# Shaping a minibinder against a bacterial PilT domain protein

This site poses a problem of mixed chemistry. Its helices offer aromatic and aliphatic side chains that favor burial, yet among them lie lysines, an arginine and acidic groups that need water or a polar partner. A binder has to accommodate both.

The target is a bacterial PilT domain protein: MNLLLDTHVFLWAVENNPNLSPAARAAIQDGGNVVYVSAATAWEIAIKRAIGKLKTPEGDYLEELNLHRFTPLNITTEHALAVEALPPHHKDPFDRMLIAQAQEEHLTIITRDQRLSLYDTKIIET

The starting binder has 76 residues: DEEDEDFTVEEYKDMEELIADTLLAMALENPGERDFWALLYRVFMGDFRSIIAEAEGGEDDDDFEEEFEAFLEAVQ

Predicted structure:
Amino acid sequence: MNLLLDTHVFLWAVENNPNLSPAARAAIQDGGNVVYVSAATAWEIAIKRAIGKLKTPEGDYLEELNLHRFTPLNITTEHALAVEALPPHHKDPFDRMLIAQAQEEHLTIITRDQRLSLYDTKIIET
Amino acid sequence: DEEDEDFTVEEYKDMEELIADTLLAMALENPGERDFWALLYRVFMGDFRSIIAEAEGGEDDDDFEEEFEAFLEAVQ
């Protein structure tokens, strides 16, 4: 499977946080799967830290991707255009970008947010 | 990522300002990719404006179009 982590799932995975379900953790650790982390997640983390909303310890984002064998996923023009076509079931701009990327790249999203199931994309709920 | 309910309107306004500044800086530093950064501005800022407007009772959307045009002029 080709997996896309939402921002919370990425943070839980790098922290070894028990909020990540056993099924989601097994999917992420399966060497037959490719695990993507979007540039949108990197940007959301940077912004949340800048406004004091995210208080996780300092860490090198790129080093964490390498340690966990996560593949960075760039935002393309196609992804951005696809966001504008999304129905308004979910309003968070970072999540809307992830949904658009998952549809365009045929990825399965790992998320706790059940509202993402309203979109035409596969999810693994954690 | 957090649910919509996890951010206050003031937090969304702080994020909007920071994102707008970042996108302007990226467009100015990368003139060969200016159209891409302008598209990201429209997409993200449009979504943030929609959230803020809903929370505050539907402010005038014409302000966003003017802001986007100002962004386009600034990156020329």

All structures and binding effects here come from computation, with nothing measured. Two binder helices form most of the starting interface. Each design edits the current lead, initially the starting binder, and is compared with it.

## Design 1

What does L39P do in the binder's second helix? It comes out far behind in the prediction and is dropped. Leu39 rests against the target's Thr77, Ala80 and Leu81, whereas the proline version has no reliable bound pose. Proline lacks a backbone NH for helical hydrogen bonding, so it may disturb the helix as well as remove leucine's packing.

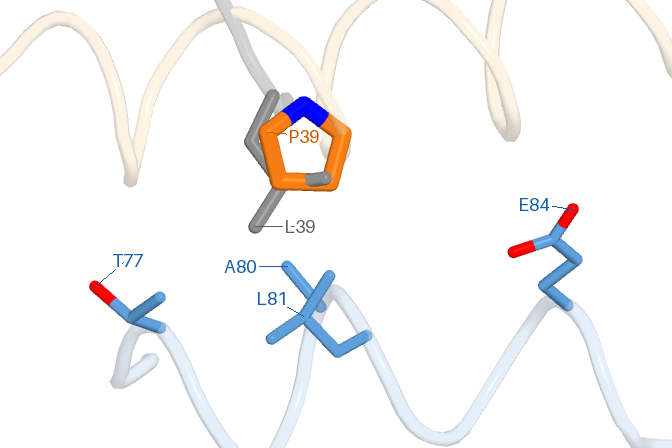
L39P is shown near target Thr77, Ala80, Leu81 and Glu84, with the old side chain gray, the new one orange and target residues blue. The close-ups each come from a single predicted structure, whose polar contacts are dashed; the text counts only contacts that most of the models share.

## Design 2

How do D1Y, F7Y and R42M fare together? They rank about level with the current lead, which stays. In the binder's N-terminal loop, Tyr1 replaces an unattached aspartate, packing against target His8, Leu11, Trp12 and Leu54 and adding hydrogen bonds. Tyr7 keeps phenylalanine's contacts with target Lys48 and Lys53 and hydrogen-bonds to Glu44 and Lys48. In the second helix, neutral Met42 gives up arginine's salt bridge to target Glu84. Gains and losses may cancel.

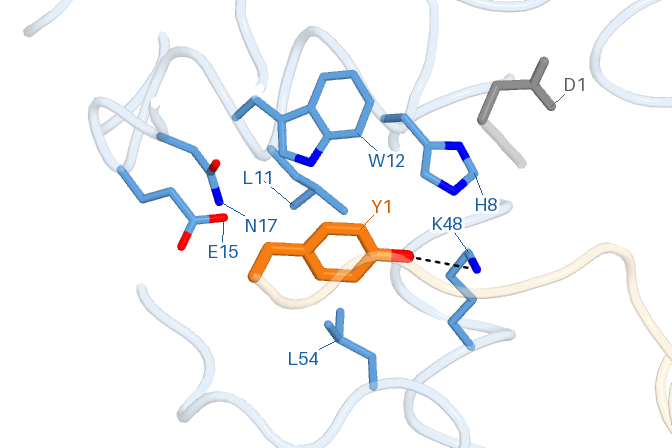
D1Y appears with target His8, Leu11, Trp12, Glu15, Asn17, Lys48 and Leu54, the old binder overlaid on the new pose.

## Design 3

What follows from L39A? The design ranks far lower and is discarded. Of leucine's target partners, Ala39 keeps Leu81 but loses Thr77 and Ala80. Binder Asp47 also stops packing against target Arg96. Alanine suits helices well, so missing nonpolar bulk is the likelier cause.

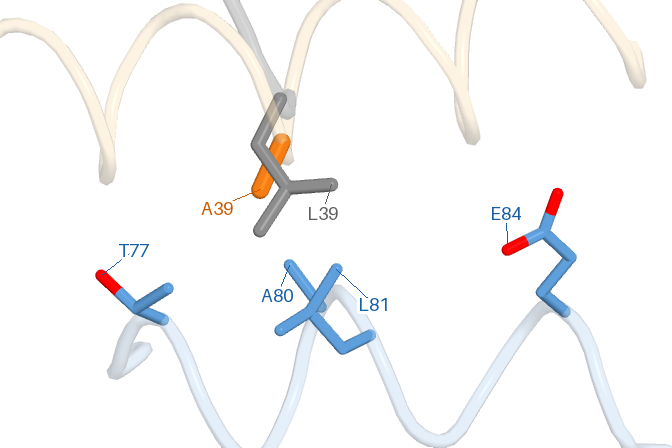
L39A is drawn beside target Thr77, Ala80, Leu81 and Glu84.

## Design 4

How does E54Y affect the second helix's fit? It comes out ahead in the prediction and becomes the current lead. Glu54 forms a salt bridge with target Lys91, while Tyr54 packs against that same lysine. Binder Ile51 loses its contact with target Pro93. An exposed salt bridge competes with water, and a ring against lysine's long hydrocarbon stem may be worth more.

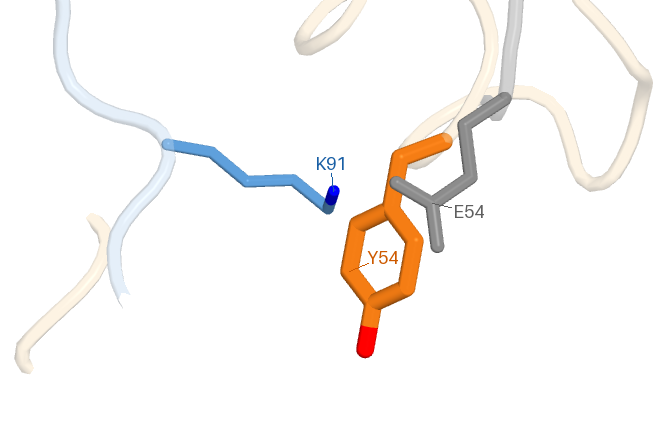
E54Y is shown with target Lys91.

## Design 5

Where does F36K place the binder? It ranks lower, so Phe36 stays. That ring in the second helix covers target Ile75, Thr76 and Thr77, which lysine only grazes. A flexible, charged chain probably makes a poor substitute for a broad nonpolar face on this uncharged patch.

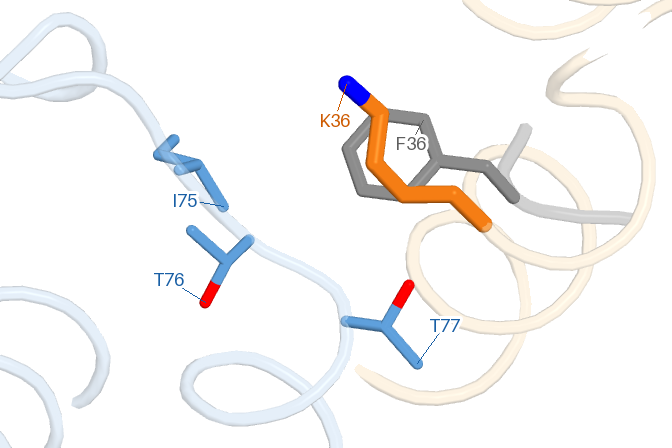
F36K is drawn against target Ile75, Thr76 and Thr77.

## Design 6

What happens with T22I in the first helix? The prediction puts it behind, and Thr22 is kept. Both side chains lie against target Trp43, so the contacts do not explain the difference. More hydrophobic bulk beside an aromatic ring is not automatically an advantage.

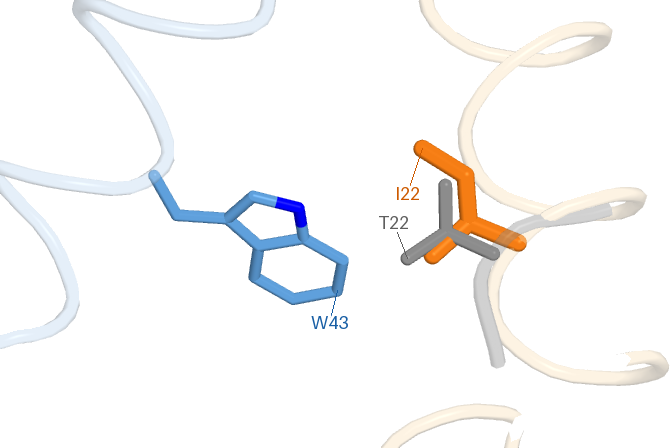
T22I appears next to target Trp43.

## Design 7

How does R42K compare? It ranks lower and is set aside. Lysine and arginine both form a salt bridge with target Glu84. Arginine's flat guanidinium group may offer better hydrogen-bonding geometry, but that is tentative, since methionine here, alongside other edits, leaves Design 2 level.

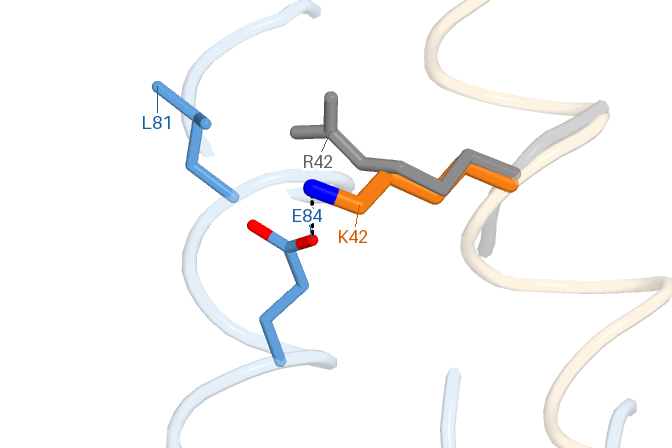
R42K is shown near target Leu81 and Glu84.

## Design 8

What is the joint effect of L18F, L40I and R42Q? The combination comes out far behind in the prediction and is dropped. In the first helix, Phe18 adds target Ala50 to leucine's contact with Ile47. In the second, Ile40 packs against target Trp43, where leucine only brushes Ile75, Ala80 and Met97. Gln42 loses the salt bridge to target Glu84. Crowding or the lost charge could contribute, but no edit is isolated.

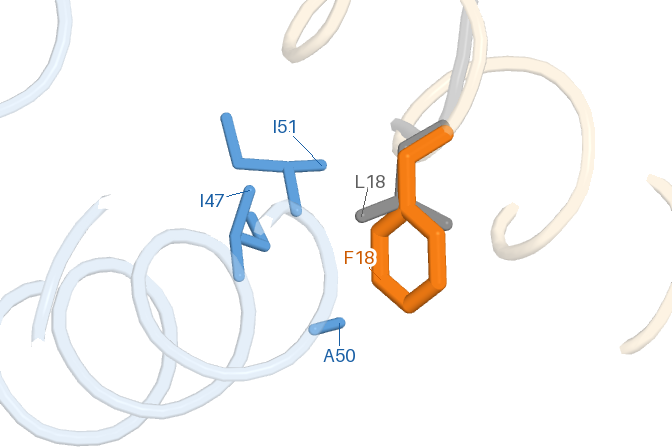
L18F is drawn with target Ile47, Ala50 and Ile51.

## Design 9

What do the loop edits D1S, E2A and N30H bring? Together they rank higher, and all three enter the current lead. None of the replaced residues has a stable target contact in the preceding lead. Ser1 now skims target His90, Asp95, Asp113 and Arg115, Ala2 brushes Arg115, and His30 remains unengaged. Such faint contacts explain little. Removing negative charge from a very acidic tail might help, though credit belongs to the set.

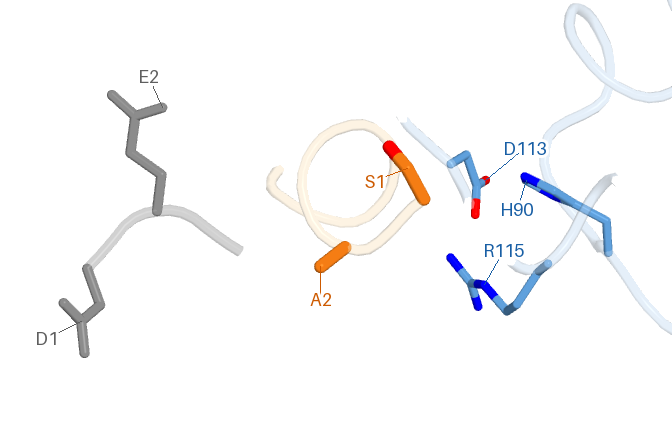
D1S and E2A appear near target His90, Asp113 and Arg115, with the old binder superimposed on the new pose.

## Design 10

How does the binder respond to F7L, F44M and D61N? Its rank is essentially unchanged, and the edits are left out. Leu7 preserves packing with target Lys48 and Lys53. In the second helix, Met44 keeps phenylalanine's contacts with target Trp43, Pro93 and Phe94 but loses Met97. Loop position 61 has no lasting contact either way. Other nonpolar side chains seem able to stand in for these rings.

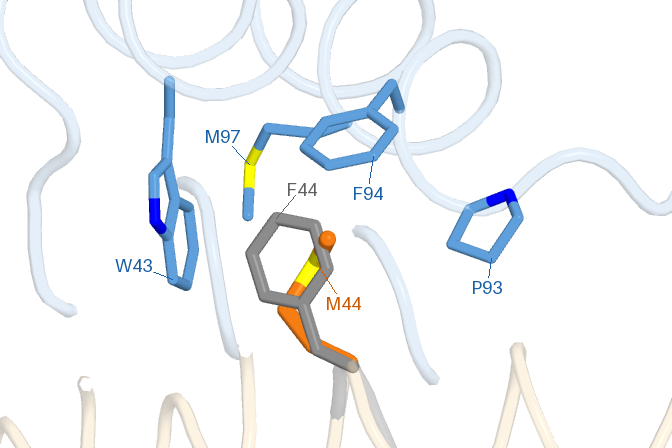
F44M is shown among target Trp43, Pro93, Phe94 and Met97.

## Design 11

What comes of E5D in the N-terminal loop? The prediction is roughly a tie, so Glu5 stays. The shorter aspartate loses the salt bridge to target Arg115, while binder Glu3 gains packing against target Arg112. The tail may simply trade one loose contact for another.

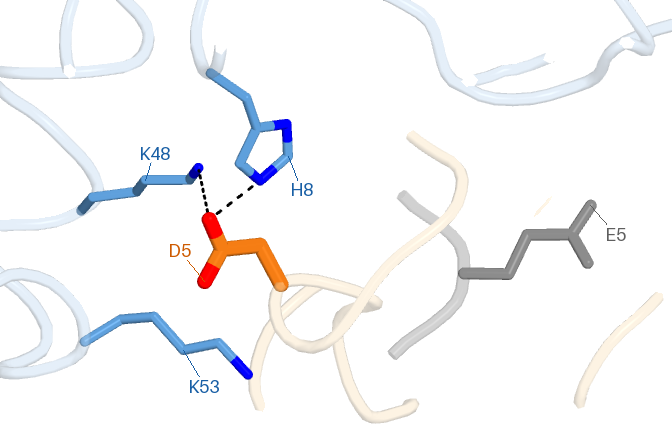
E5D is drawn with target His8, Lys48 and Lys53, the old binder overlaid on the new pose.

## Design 12

How does D47W fare in the second helix? It ranks far lower and is discarded. Asp47 packs against target Pro93 and Arg96 and forms a salt bridge with the arginine. Tryptophan keeps the packing and reaches target Pro88 and Lys91, but the bridge disappears, as does binder Tyr54's contact with Lys91. The large ring probably removes a useful charge pair while displacing a neighbor's interaction.

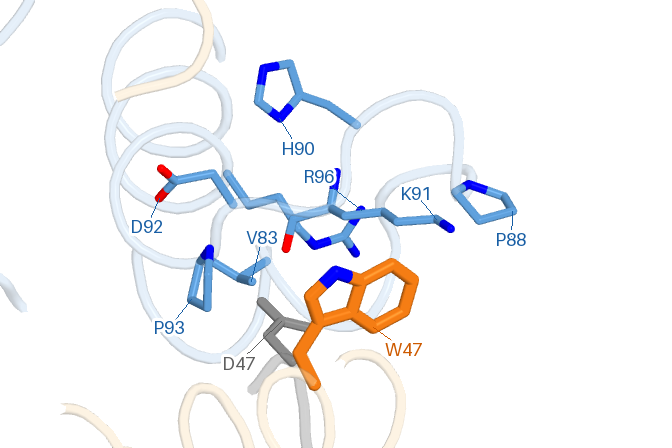
D47W is shown amid target Val83, Pro88, His90, Lys91, Asp92, Pro93 and Arg96.

## Design 13

What results from E11Y, L23F and V43N? They fall far behind in the prediction and are dropped. In the current lead, Glu11 pairs with target Lys53, Leu23 lies against target Trp43, and Val43 meets target Ala80, Val83 and Glu84. The edited binder yields no dependable pose. A lost salt bridge, added bulk or a polar amide at a packing position could each be responsible.

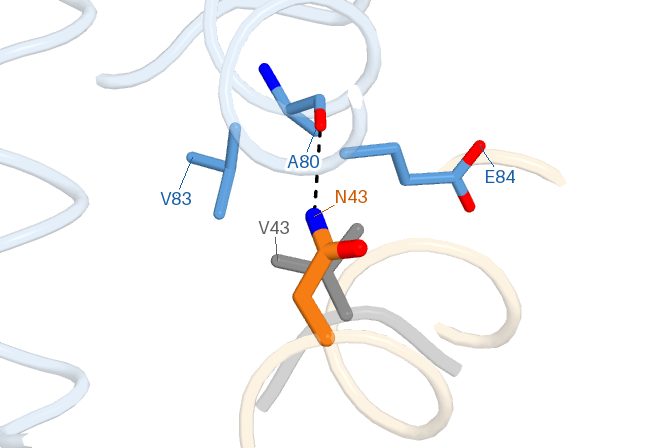
V43N appears with target Ala80, Val83 and Glu84.

## Design 14

What does E3N change? Its rank holds about steady, and the current lead is retained. Glu3 only brushes target His8, and Asn3 only brushes target Arg115. Neither seems to anchor the loop.

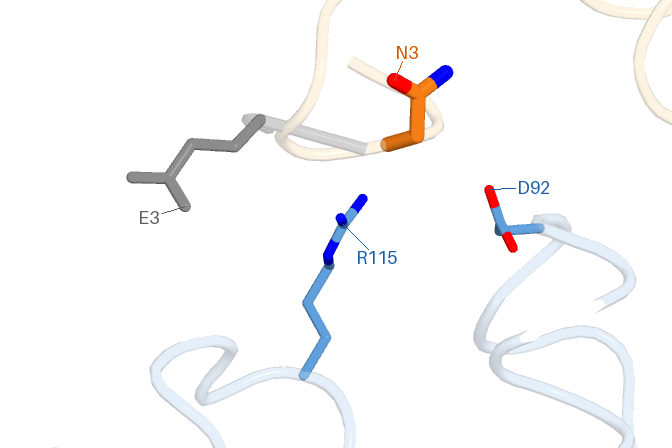
E3N is shown near target Asp92 and Arg115, with the old binder superimposed on the new pose.

## Design 15

Where does I19V leave the binder? It comes out ahead in the prediction and becomes the current lead. In the first helix, Ile19 touches target Trp43, Ile47 and Phe94, whereas valine, one carbon smaller, keeps only Trp43. The contacts alone do not account for the gain, though a smaller side chain might let the helix settle more comfortably.

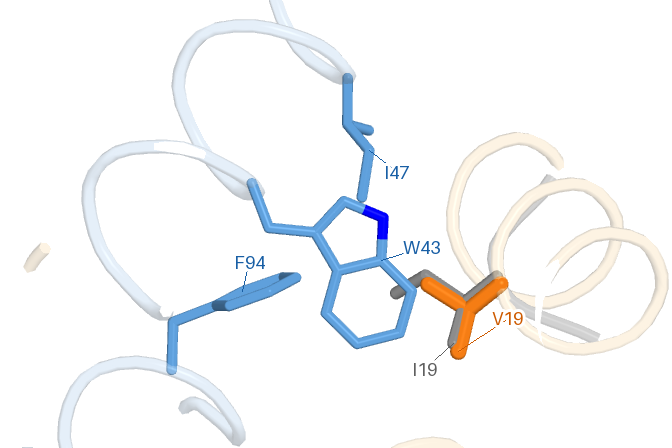
I19V is drawn beside target Trp43, Ile47 and Phe94.

## Design 16

How do S1Y, Y12R and L39V work together? The design ranks far lower and is set aside. Tyr1 packs against target His8, which serine merely grazes. In the first helix, Arg12 replaces tyrosine's hydrogen bond to target Asp92 with a salt bridge. Val39 retains target Ala80 and Leu81 but loses Thr77, and binder Met15 loses target Phe94. Shortening Leu39 is a plausible cause, given Design 3, but is not isolated here.

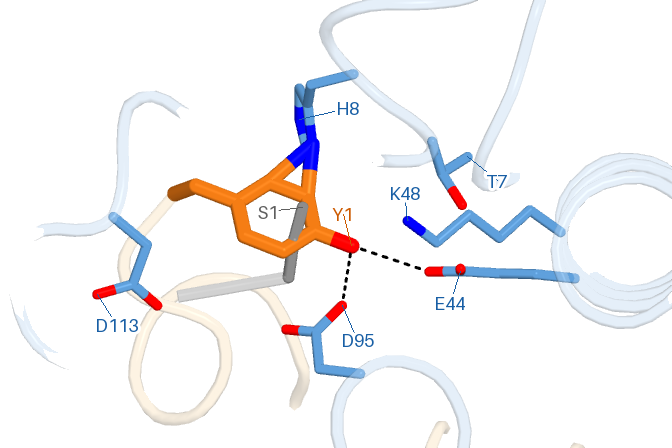
S1Y appears with target Thr7, His8, Glu44, Lys48, Asp95 and Asp113, the old binder overlaid on the new pose.

## Design 17

What do S1N, E3D and H30N do to the loops? They rank about even and are not carried forward. Asn1 loses serine's faint touch on target His8. Asp3 makes a backbone hydrogen bond to His8, where glutamate only skims target Trp12. Position 30 stays unengaged. These positions appear tolerant of polar swaps.

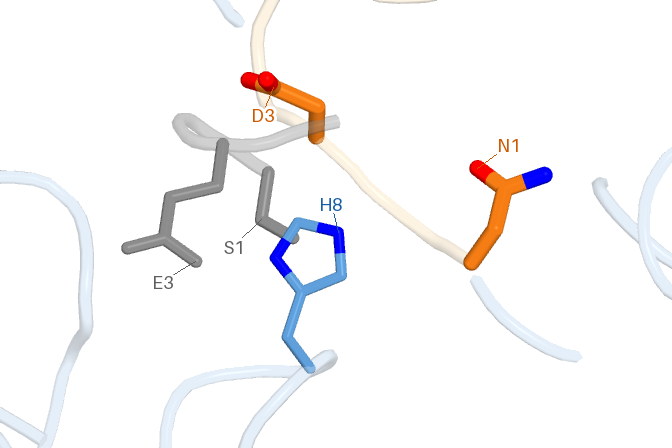
S1N and E3D are shown near target His8, with the old binder superimposed on the new pose.

## Design 18

How does I51L compare in the second helix? The prediction barely moves, so Ile51 remains. Both isomers pack against target Lys91. Binder Tyr12 loses its hydrogen bond to target Asp92 and binder Met15 its contact with target Phe94, suggesting that neither interaction is decisive.

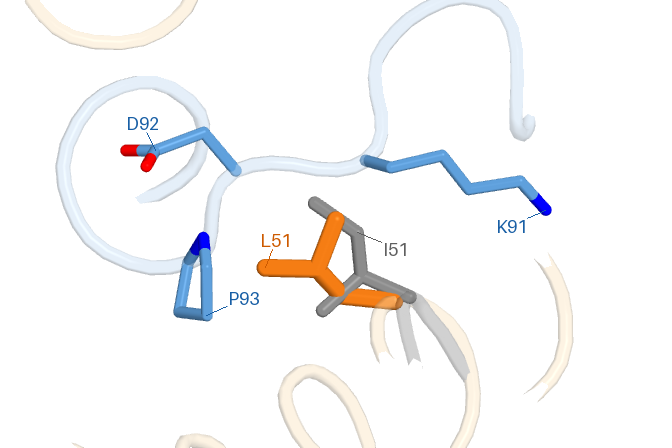
I51L is drawn with target Lys91, Asp92 and Pro93.

## What this target wants

The best design is Design 15, carrying D1S, E2A, I19V, N30H and E54Y. It ranks far higher than the starting binder, and its interface is predicted with confidence.

Its sequence is: SAEDEDFTVEEYKDMEELVADTLLAMALEHPGERDFWALLYRVFMGDFRSIIAYAEGGEDDDDFEEEFEAFLEAVQ

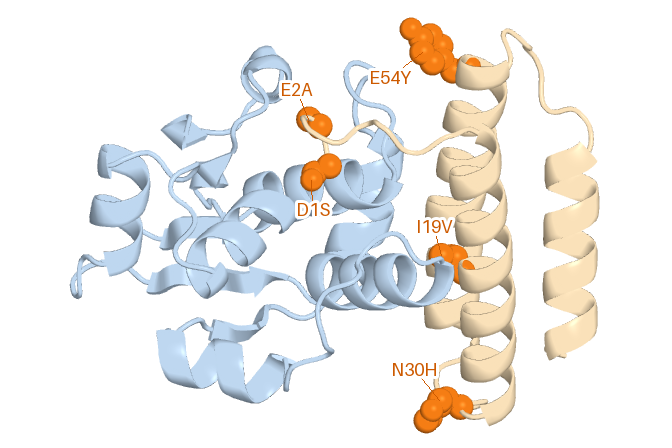
The final complex shows the target in pale blue and the binder in pale orange, with side chains that differ from the start as orange spheres.

The predictions favor well-fitted nonpolar packing along both binder helices. The clearest preferences are for leucine's bulk at 39, against target Thr77, Ala80 and Leu81, and for phenylalanine over lysine at 36, against target Ile75, Thr76 and Thr77. Around target Trp43, modest size does better, with valine preferred at binder position 19 and threonine at 22. Binder Met15, Leu23, Val43, Phe44 and Phe48 complete the modelled core, although none is tested alone.

Among the target's charged residues, the predictions favor binder Asp47 opposite Arg96, Arg42 over lysine opposite Glu84, and Tyr54 over glutamate against Lys91. Binder Phe7 and Glu11 also engage target Lys53, while the tip of the N-terminal tail seems tolerant of several side chains.

The edits to avoid, by these predictions, are proline or alanine at 39, lysine at 36, isoleucine at 22 and tryptophan at 47. Additional contacts do not by themselves bring stronger predicted binding, so size and charge should be matched to each patch.